Researcher: The target is mitochondrial Cx9C motif-containing protein 4 from Saccharomycetaceae: MAQQTPSCKPQACAIQNCLFSNNYNESRCDQAINDLYRCCEKFYKETNSKGVTPCCPKPDLLRTKMTQRGLQEE

The starting antibody Fv, numbered sequentially along each chain, is: VH: QVQLVQSGAEVKKPGASVKVSCKGSGYTSTDYRIHWVRQAPGQRLEWIGEIGFKKGETRYNQKFKGRVTLTVDISASTAYMELSSLRSEDTAVYYCARQGISDPKDIIWGQGTLVTVSS VL: DVVMTQSPLSLPVTPGEPASISCRSSQSFEDGYRYNRLNWYLQKPGQSPQLLIEGVDDRASGVPDRFSGSGSGTDFTLKISRVEAEDVGVYYCMQSMTPPNTFGQGTKVEIK

The two are predicted to dock like this:
């Protein structure tokens, strides 16, 4: 109840803004994408992987994408 | 009160150009994009393109590439859409819409501008 | 271009009853980092479009809670839990994930 499930919508919006400003060149938006994935990781951790949000990939895809980017936690 | 007011209806011949204006009032922020959308009689809405109001960055629907130009005049709080080489199938109501960059739910539509292209 | 297909195209309703509109995309919107920017608009007769739902399920300011959105991937739904007379008009889904932004054909909701 007092635990706030993070909203990742600001991070999702930041990616779209970055893509718009950079001619949809994803490689110029890596920081915004990484920020979203870290937000989504926290969201699933705090909802015990039971939460659903349109702002985040599903847990399996999130794990794959974070691994591909070297964002796996220590 | 926040609103967008578009220029009045236009009647054009094939091959001509039209420039529709979209003037905002009731706000001072430039943290918006302006979308242009048209609706031909009895047809679905069709996205034409968008322009960032602060920096003027644009993205166009490739269907209109070479025929549409979007511009802004920040000091006049006005966006413009110019469509050239008009054809009869360009007859439609043309809408502008202002959408917040940080809040995509913050969207306001103009009243629409009827452009009629007849030979 | 991503094709958005709505069903039904015509939806006569009785006030007080629920209504449901389907929107299917030709491409999936689950690409890893773009959220599902699937929006719903209502265009009342003689008016400009108005935003109902942004990003699948996020109601715009002032939109009653009888409107709800859901879906993912290629299948999205707008539900009206109890239709009121003021809800008549044409409903459009729209995607803004993959340029160009594209709209569905529209679903005309009218009182029968």
């Amino acid at each position: 109840m007092a635990q706030q499930t993070p909203s990742c919508k600001p991070q999702a919006c930041a990616i779209q803004n970055c893509l718009f400003s950079n001619n949809y060149n994803e490689s110029r938006c890596d920081q915004a994408i990484n920020d979203l994935y870290r937000c989504c990781e926290k969201f699933y951790k705090e909802t015990n992987s039971k939460g659903v949000t349109p702002c985040c990939p599903k847990p399996d895809l999130l794990r794959t994408k974070m691994t591909q980017r070297g964002l796996q936690e220590e | 009160q926040v609103q967008l007011v578009q220029s009045g209806a236009e009647v054009k011949k094939p091959g001509a150009s039209v420039k529709v204006s979209c003037k905002g009032s009731g706000y001072t922020s430039t943290d918006y994009r302006i979308h242009w959308v048209r609706q031909a009689p009895g047809q679905r809405l069709e996205w034409i393109g968008e322009i960032g109001f602060k920096k003027g960055e644009t993205r166009y629907n490739q269907k209109f590439k070479g025929r549409v130009t979007l511009t802004v005049d920040i000091s006049a709080s006005t966006a413009y859409m110019e469509l050239s080489s008009l054809r009869s199938e360009d007859t439609a109501v043309y809408y502008c819409a202002r959408q917040g960059i940080s809040d995509p739910k913050d969207i306001i539509w103009g009243q629409g501008t009827l452009v009629t292209v007849s030979s | 271009d991503v094709v958005m297909t709505q069903s039904p195209l015509s939806l006569p309703v009785t006030p007080g009853e629920p209504a449901s509109i389907s929107c299917r995309s030709s491409q999936s919107f689950e690409d890893g980092y773009r959220y599902n920017r699937l929006n719903w608009y209502l265009q009342k007769p003689g008016q400009s479009p108005q935003l109902l739902i942004e990003g699948v399920d996020d109601r715009a300011s002032g939109v009653p809670d009888r409107f709800s959105g859901s879906g993912s991937g290629t299948d999205f739904t707008l539900k009206i839990s109890r239709v009121e007379a003021e809800d008549v008009g044409v409903y459009y889904c729209m995607q803004s994930m993959t340029p160009p932004n594209t709209f569905g054909q529209g679903t005309k909701v009218e009182i029968k």

Modeller: Every structure and binding effect here is predicted, not measured.

Researcher: The first trial changes light-chain tyrosine 35 and arginine 37 to phenylalanine. Tyr35 touches target Lys9, Ala12 and Cys55, and Arg37 touches Gln16. How does this compare with the start?

Modeller: Predicted binding is roughly level, so the start remains the current lead. Phe35 shifts to target residues Pro54 through Pro57, while Phe37 covers Ala12 and Gln16, perhaps an even trade.

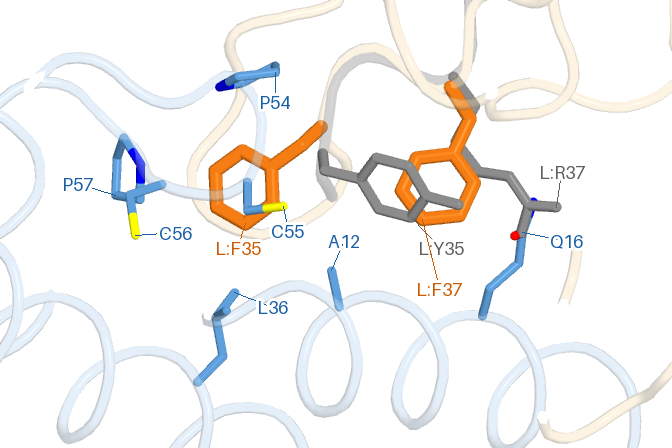
Light-chain tyrosine 35 and arginine 37 to phenylalanine, with old side chains gray, new ones orange and target residues, including Gln16 and Pro54, blue. Here and below, any dashes link polar atoms that lie close in one sampled model; the discussion ignores those that don't recur across predictions.

Researcher: Heavy-chain Glu57 touches target Phe20, and light-chain Asn36 hydrogen-bonds to target Pro54's backbone. Would glutamate 57 to glutamine with asparagine 36 to threonine leave binding unaffected?

Modeller: Essentially yes, by prediction. Gln57 keeps Phe20, while Thr36 only grazes Pro54. Contacts gained and lost elsewhere may balance out.

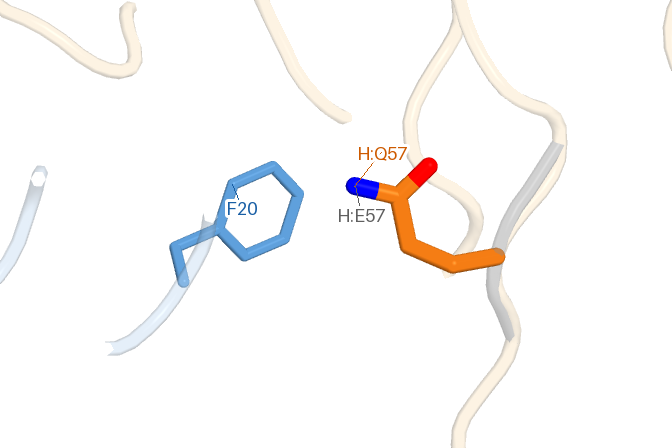
Heavy-chain glutamate 57 to glutamine beside target Phe20, with the old binder overlaid on the new pose.

Researcher: Light-chain Arg34 touches target Leu19, and light-chain Glu54 salt-bridges target Lys9. Which way does binding move with arginine 34 and glutamate 54 to tyrosine?

Modeller: Downward, in the model. Tyr34 hydrogen-bonds to target Glu26, but Tyr54 finds no stable contact. Losing the charge pair may outweigh the new bond.

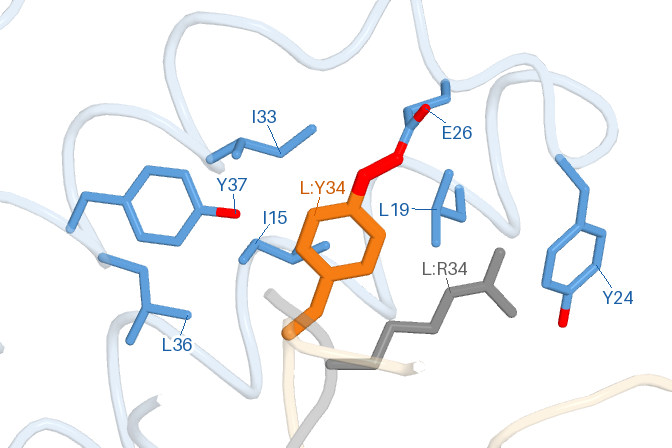
Light-chain arginine 34 to tyrosine, near target Leu19 and Glu26.

Researcher: How does light-chain arginine 37 to phenylalanine with proline 99 to alanine stack up? The originals touch target Gln16 and Tyr24, respectively.

Modeller: About level in predicted binding. Phe37 keeps Gln16, and Ala99 lets go of Tyr24. Heavy-chain Arg59 gains a hydrogen bond to that tyrosine, possibly compensating.

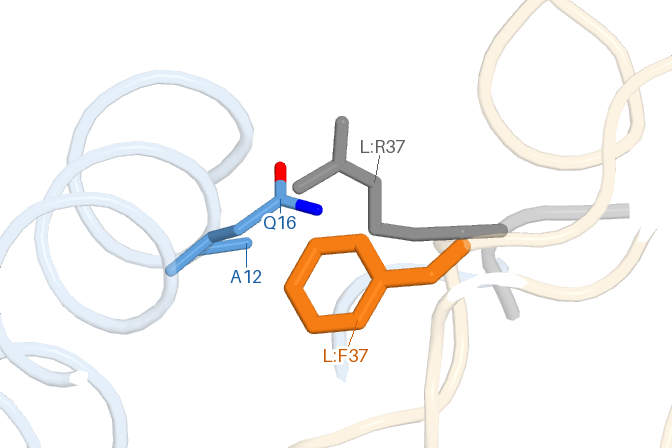
Light-chain arginine 37 to phenylalanine, near target Ala12 and Gln16.

Researcher: Is binding unaffected by light-chain asparagine 36 to methionine with glutamate 54 to glutamine, replacing the partners of target Pro54 and Lys9?

Modeller: No, predicted binding drops sharply. No reliable pose emerges, so blaming the loss of a hydrogen bond and salt bridge is conjecture.

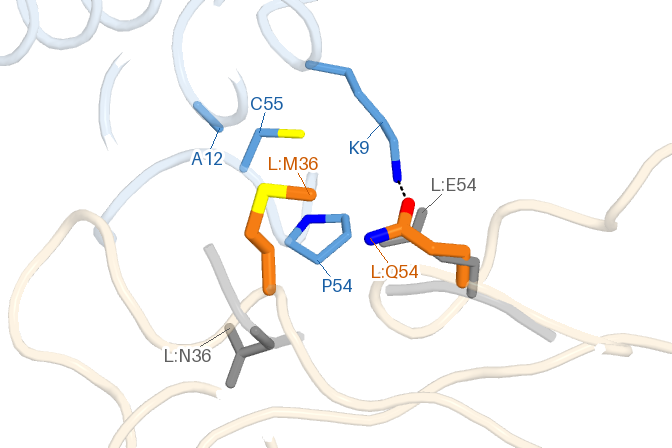
Light-chain asparagine 36 to methionine and glutamate 54 to glutamine, with target Lys9 and Pro54.

Researcher: Heavy-chain Glu50 lies against target Phe20, and light-chain Tyr35 against target Lys9, Ala12 and Cys55. Where does binding go with glutamate 50 to isoleucine and tyrosine 35 to threonine?

Modeller: Upward, by prediction, and this becomes the current lead. Ile50 keeps Phe20, while Thr35 retains only Cys55. A hydrophobic side chain probably suits the phenyl ring better than a carboxylate, though either mutation could contribute.

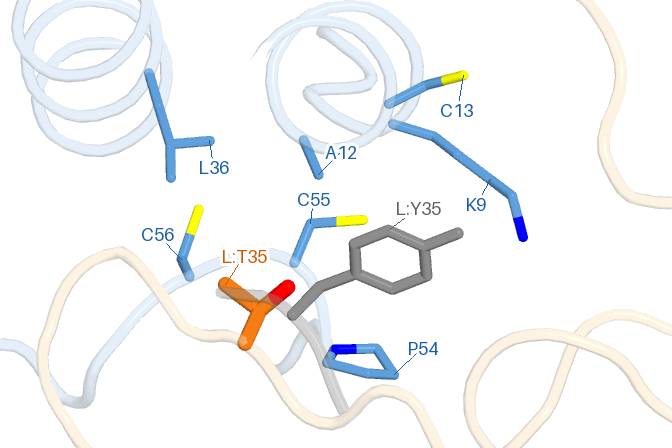
Light-chain tyrosine 35 to threonine, near target Lys9, Ala12 and Cys55.

Researcher: How does heavy-chain arginine 59 to lysine with proline 104 to glutamate compare with that? Arg59 touches target Phe20, Asn23 and Tyr24 and hydrogen-bonds to Phe20's backbone; Pro104 touches target Cys13.

Modeller: It is ahead in predicted binding, and both mutations join the current lead. Lys59 touches only Tyr24, and Glu104 keeps Cys13. Light-chain Asn36 gains a backbone-to-backbone bond with target Pro54 and contact with Cys55, so the benefit may be indirect.

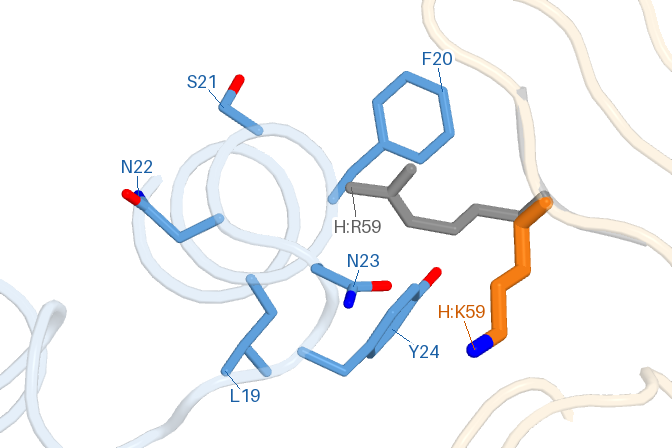
Heavy-chain arginine 59 to lysine, near target Phe20, Asn23 and Tyr24.

Researcher: Heavy-chain Arg33 hydrogen-bonds to target Asn17 and leans on Phe20. Would arginine 33 to serine, with heavy-chain glutamate 104 to phenylalanine beside target Cys13, leave binding unchanged?

Modeller: No, computed binding falls steeply. Phe104 reaches target Cys13, Gln16 and Asn17, but Ser33 merely brushes Phe20. The added packing apparently cannot replace arginine's reach and hydrogen bond.

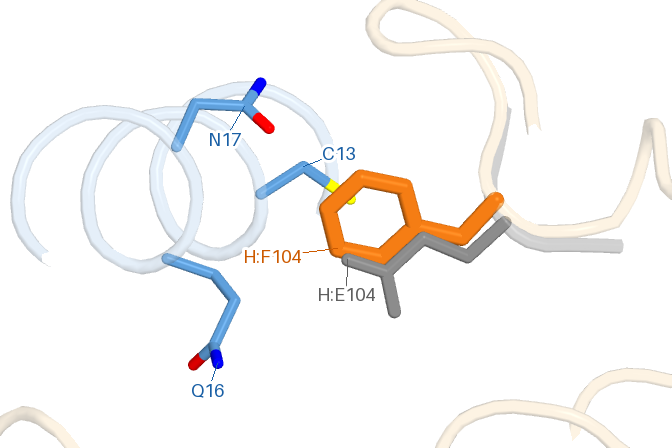
Heavy-chain glutamate 104 to phenylalanine, near target Cys13, Gln16 and Asn17.

Researcher: Which direction does binding take with heavy-chain arginine 33 to glutamine and light-chain glutamate 54 to tyrosine? The arginine holds target Asn17 and Phe20, the glutamate Lys9.

Modeller: Far downward, in the prediction. Gln33 keeps Phe20 without bonding to Asn17, and Tyr54 scarcely reaches Lys9. Losing two polar anchors is the likely cost.

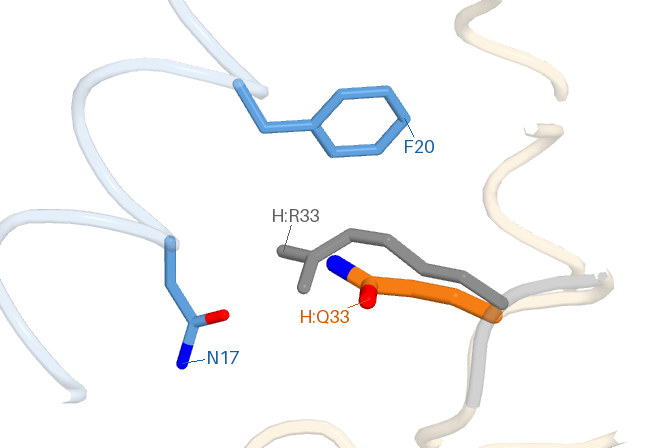
Heavy-chain arginine 33 to glutamine, near target Asn17 and Phe20.

Researcher: How does heavy-chain isoleucine 50 to glutamate, at target Phe20, fare alongside light-chain arginine 37 to phenylalanine, at target Gln16?

Modeller: Far behind the current lead in modelled binding. Both contacts persist, and Glu50 even hydrogen-bonds to target Tyr24. Since Phe37 is tolerated in earlier pairings, suspicion falls on the charge returning beside Phe20.

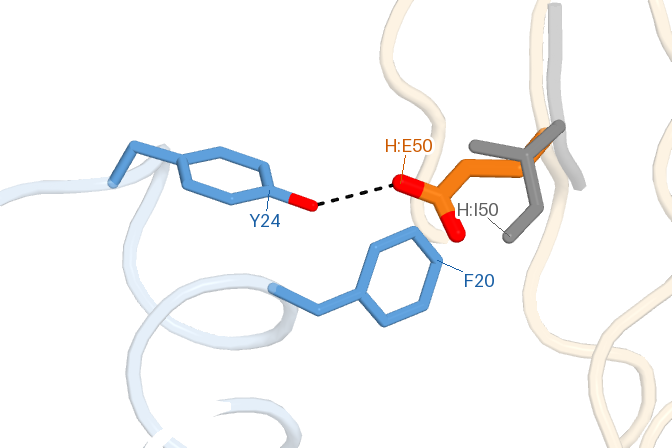
Heavy-chain isoleucine 50 to glutamate, near target Phe20 and Tyr24.

Researcher: Would heavy-chain isoleucine 50 to tyrosine with light-chain aspartate 57 to tyrosine leave binding unaffected? The originals touch target Phe20 and Pro54, respectively.

Modeller: No, a large drop is predicted. The rings may crowd the interface, but there is no trustworthy pose to confirm it.

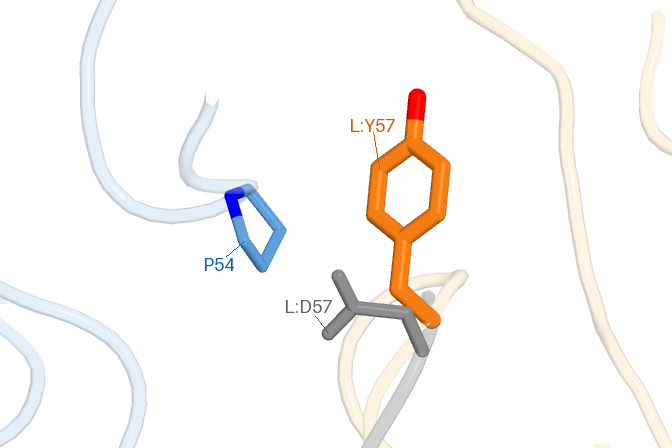
Light-chain aspartate 57 to tyrosine, with target Pro54.

Researcher: Heavy-chain Arg33 holds target Asn17 and Phe20, and light-chain Thr35 now hydrogen-bonds to target Pro54's backbone. Which way does binding move with arginine 33 to valine and threonine 35 to isoleucine?

Modeller: Downward, by prediction. Val33 keeps Phe20, and Ile35 meets target Cys56 and Pro57. Neither side chain can hydrogen-bond, which plausibly explains the decline.

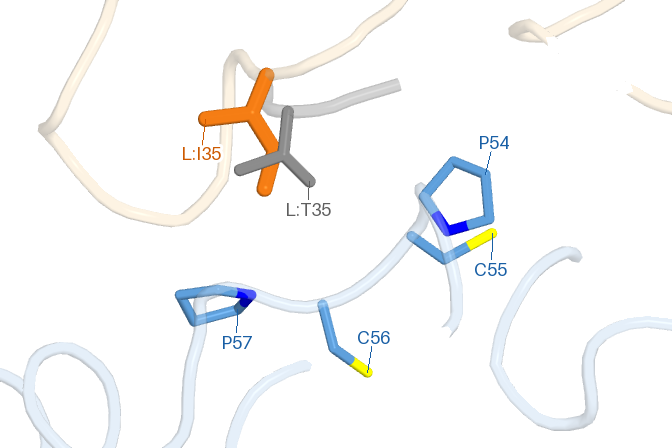
Light-chain threonine 35 to isoleucine, near target Pro54, Cys56 and Pro57.

Researcher: How does heavy-chain glutamate 57 to phenylalanine with light-chain threonine 35 to tryptophan compare? These replace partners of target Phe20 and Pro54.

Modeller: It trails in predicted binding. Phe57 touches target Phe20 and Ser21, and Trp35 spreads across target Tyr37, Cys55 through Pro57, and Leu61. Light-chain positions 35 and 36 both lose their bonds to Pro54, which may matter more than added surface.

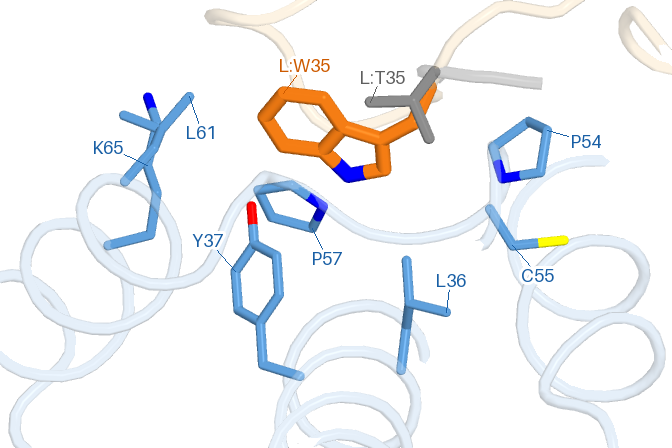
Light-chain threonine 35 to tryptophan, near target Tyr37, Pro57 and Leu61.

Researcher: Is binding unchanged by heavy-chain glutamate 57 to aspartate, at target Phe20, with light-chain glycine 32 to tyrosine? The glycine skims target Leu36, Tyr37, Pro57, Leu61 and Lys65.

Modeller: No, it is expected to weaken. Asp57 keeps Phe20, and Tyr32 makes no lasting contact. The contacts explain little, though the loop may need glycine's flexibility.

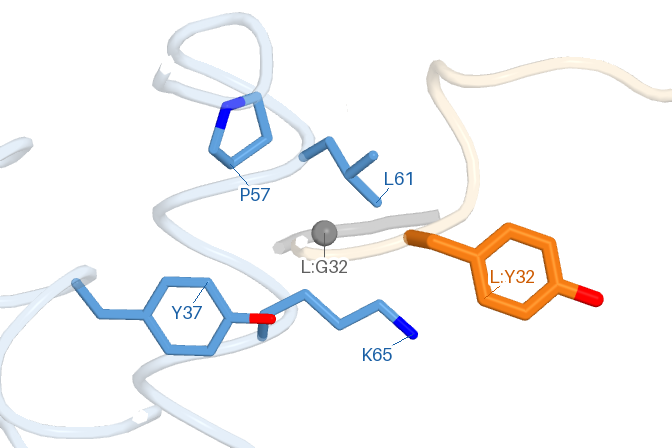
Light-chain glycine 32 to tyrosine, with target Tyr37, Leu61 and Lys65.

Researcher: Where does binding go with light-chain tyrosine 33 to histidine and aspartate 57 to serine? Tyr33 lies against target Ile15 and Ile33 and hydrogen-bonds to Glu26; Asp57 touches target Pro54.

Modeller: Sharply downward, in the model. His33 keeps those contacts and adds a bond to target Tyr37, but Ser57 nearly loses Pro54, and heavy-chain Ile101 loses its backbone bond to target Asn17. These changes do not clearly explain so large a fall.

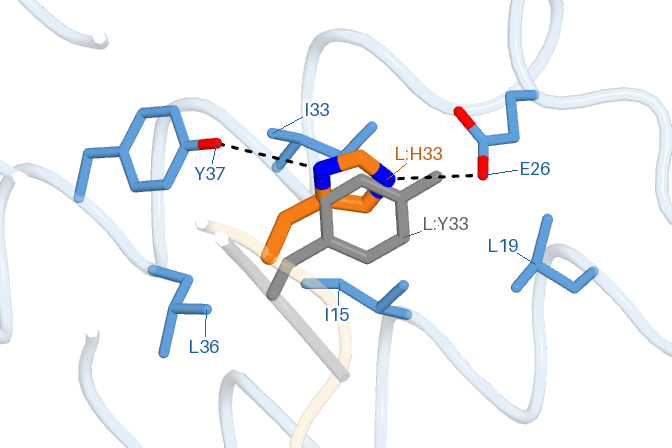
Light-chain tyrosine 33 to histidine, near target Ile15, Glu26 and Ile33.

Researcher: How does light-chain aspartate 31 to tryptophan with asparagine 36 to methionine stack up? Asp31 grazes target Leu61 and Lys65; Asn36 holds target Pro54 and Cys55.

Modeller: Behind the current lead in computed binding. Trp31 stays peripheral, and Met36 keeps the backbone bond to Pro54 but loses Cys55. Light-chain Thr35 loses its own bond to Pro54, suggesting a disturbed loop fit.

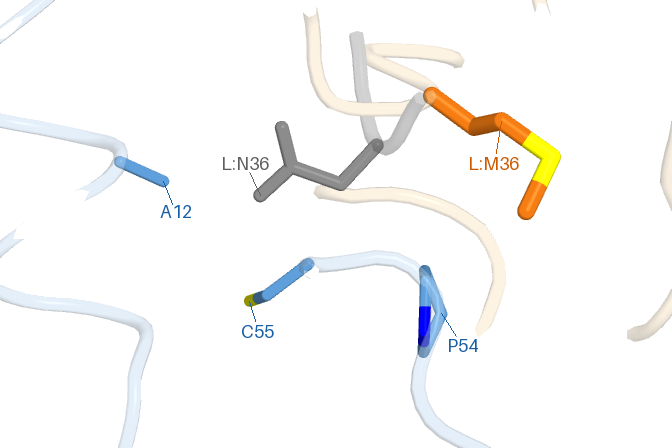
Light-chain asparagine 36 to methionine, near target Pro54 and Cys55.

Researcher: Would heavy-chain glycine 52 to methionine with lysine 59 to leucine leave binding unaffected? Gly52 hardly reaches target Phe20, and Lys59 touches target Tyr24.

Modeller: No, predicted binding drops greatly. Both new residues contact Phe20, and Leu59 keeps Tyr24. Heavy-chain Glu57 loses Phe20, so crowding is a possible cause.

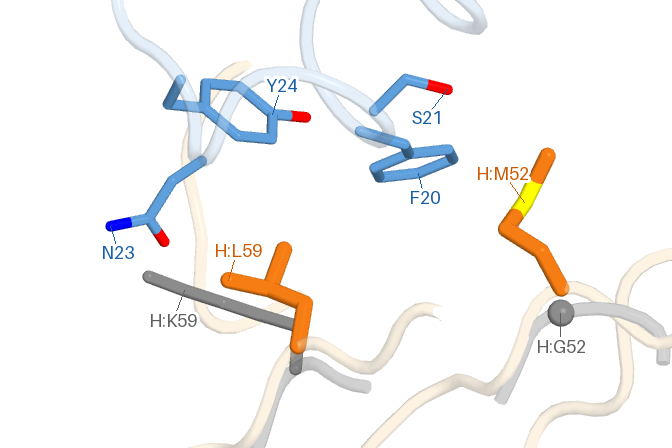
Heavy-chain glycine 52 to methionine and lysine 59 to leucine, near target Phe20 and Tyr24.

Researcher: Which way does binding move with heavy-chain isoleucine 50 to glutamate and lysine 59 to arginine, at target Phe20 and Tyr24?

Modeller: Steeply downward, by prediction. Glu50 touches Phe20, and Arg59 touches both rings. This again suggests that the carboxylate suits position 50 poorly, though the mutations are not separated.

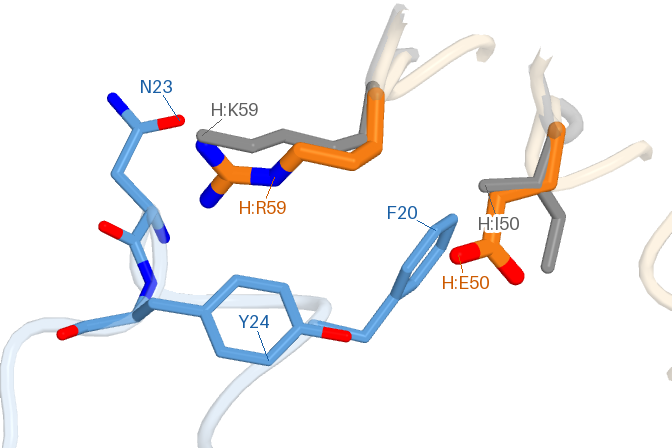
Heavy-chain isoleucine 50 to glutamate and lysine 59 to arginine, near target Phe20 and Tyr24.

Researcher: Which design is best overall?

Modeller: The one carrying heavy-chain Ile50, Lys59 and Glu104 with light-chain Thr35. It has a confidently modelled interface and is predicted to bind far better than the start: VH: QVQLVQSGAEVKKPGASVKVSCKGSGYTSTDYRIHWVRQAPGQRLEWIGIIGFKKGETKYNQKFKGRVTLTVDISASTAYMELSSLRSEDTAVYYCARQGISDEKDIIWGQGTLVTVSS VL: DVVMTQSPLSLPVTPGEPASISCRSSQSFEDGYRTNRLNWYLQKPGQSPQLLIEGVDDRASGVPDRFSGSGSGTDFTLKISRVEAEDVGVYYCMQSMTPPNTFGQGTKVEIK

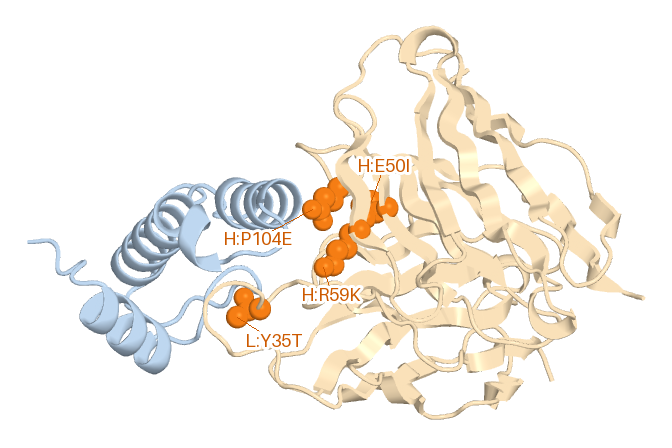
The final complex, with the target pale blue, the binder pale orange and side chains differing from the start as orange spheres.

Researcher: What does this target want from a binder?

Modeller: Paired mutations leave individual credit uncertain. On the heavy chain, the predictions favor a moderately sized hydrophobic residue, Ile50, against target Phe20, and a long hydrogen-bond donor, Arg33, for target Asn17. They also favor Lys59 and Glu104 together, beside target Tyr24 and Cys13.

On the light chain, they favor acidic Glu54 alongside Asp58 at target Lys9, aromatic Tyr33 at target Ile15 and Glu26, and compact, polar Thr35, Asn36 and Asp57 around target Pro54.

They disfavor glutamate at heavy-chain position 50, bulk in place of heavy-chain Gly52 or light-chain Gly32, and trading polar anchors for extra hydrophobic contact.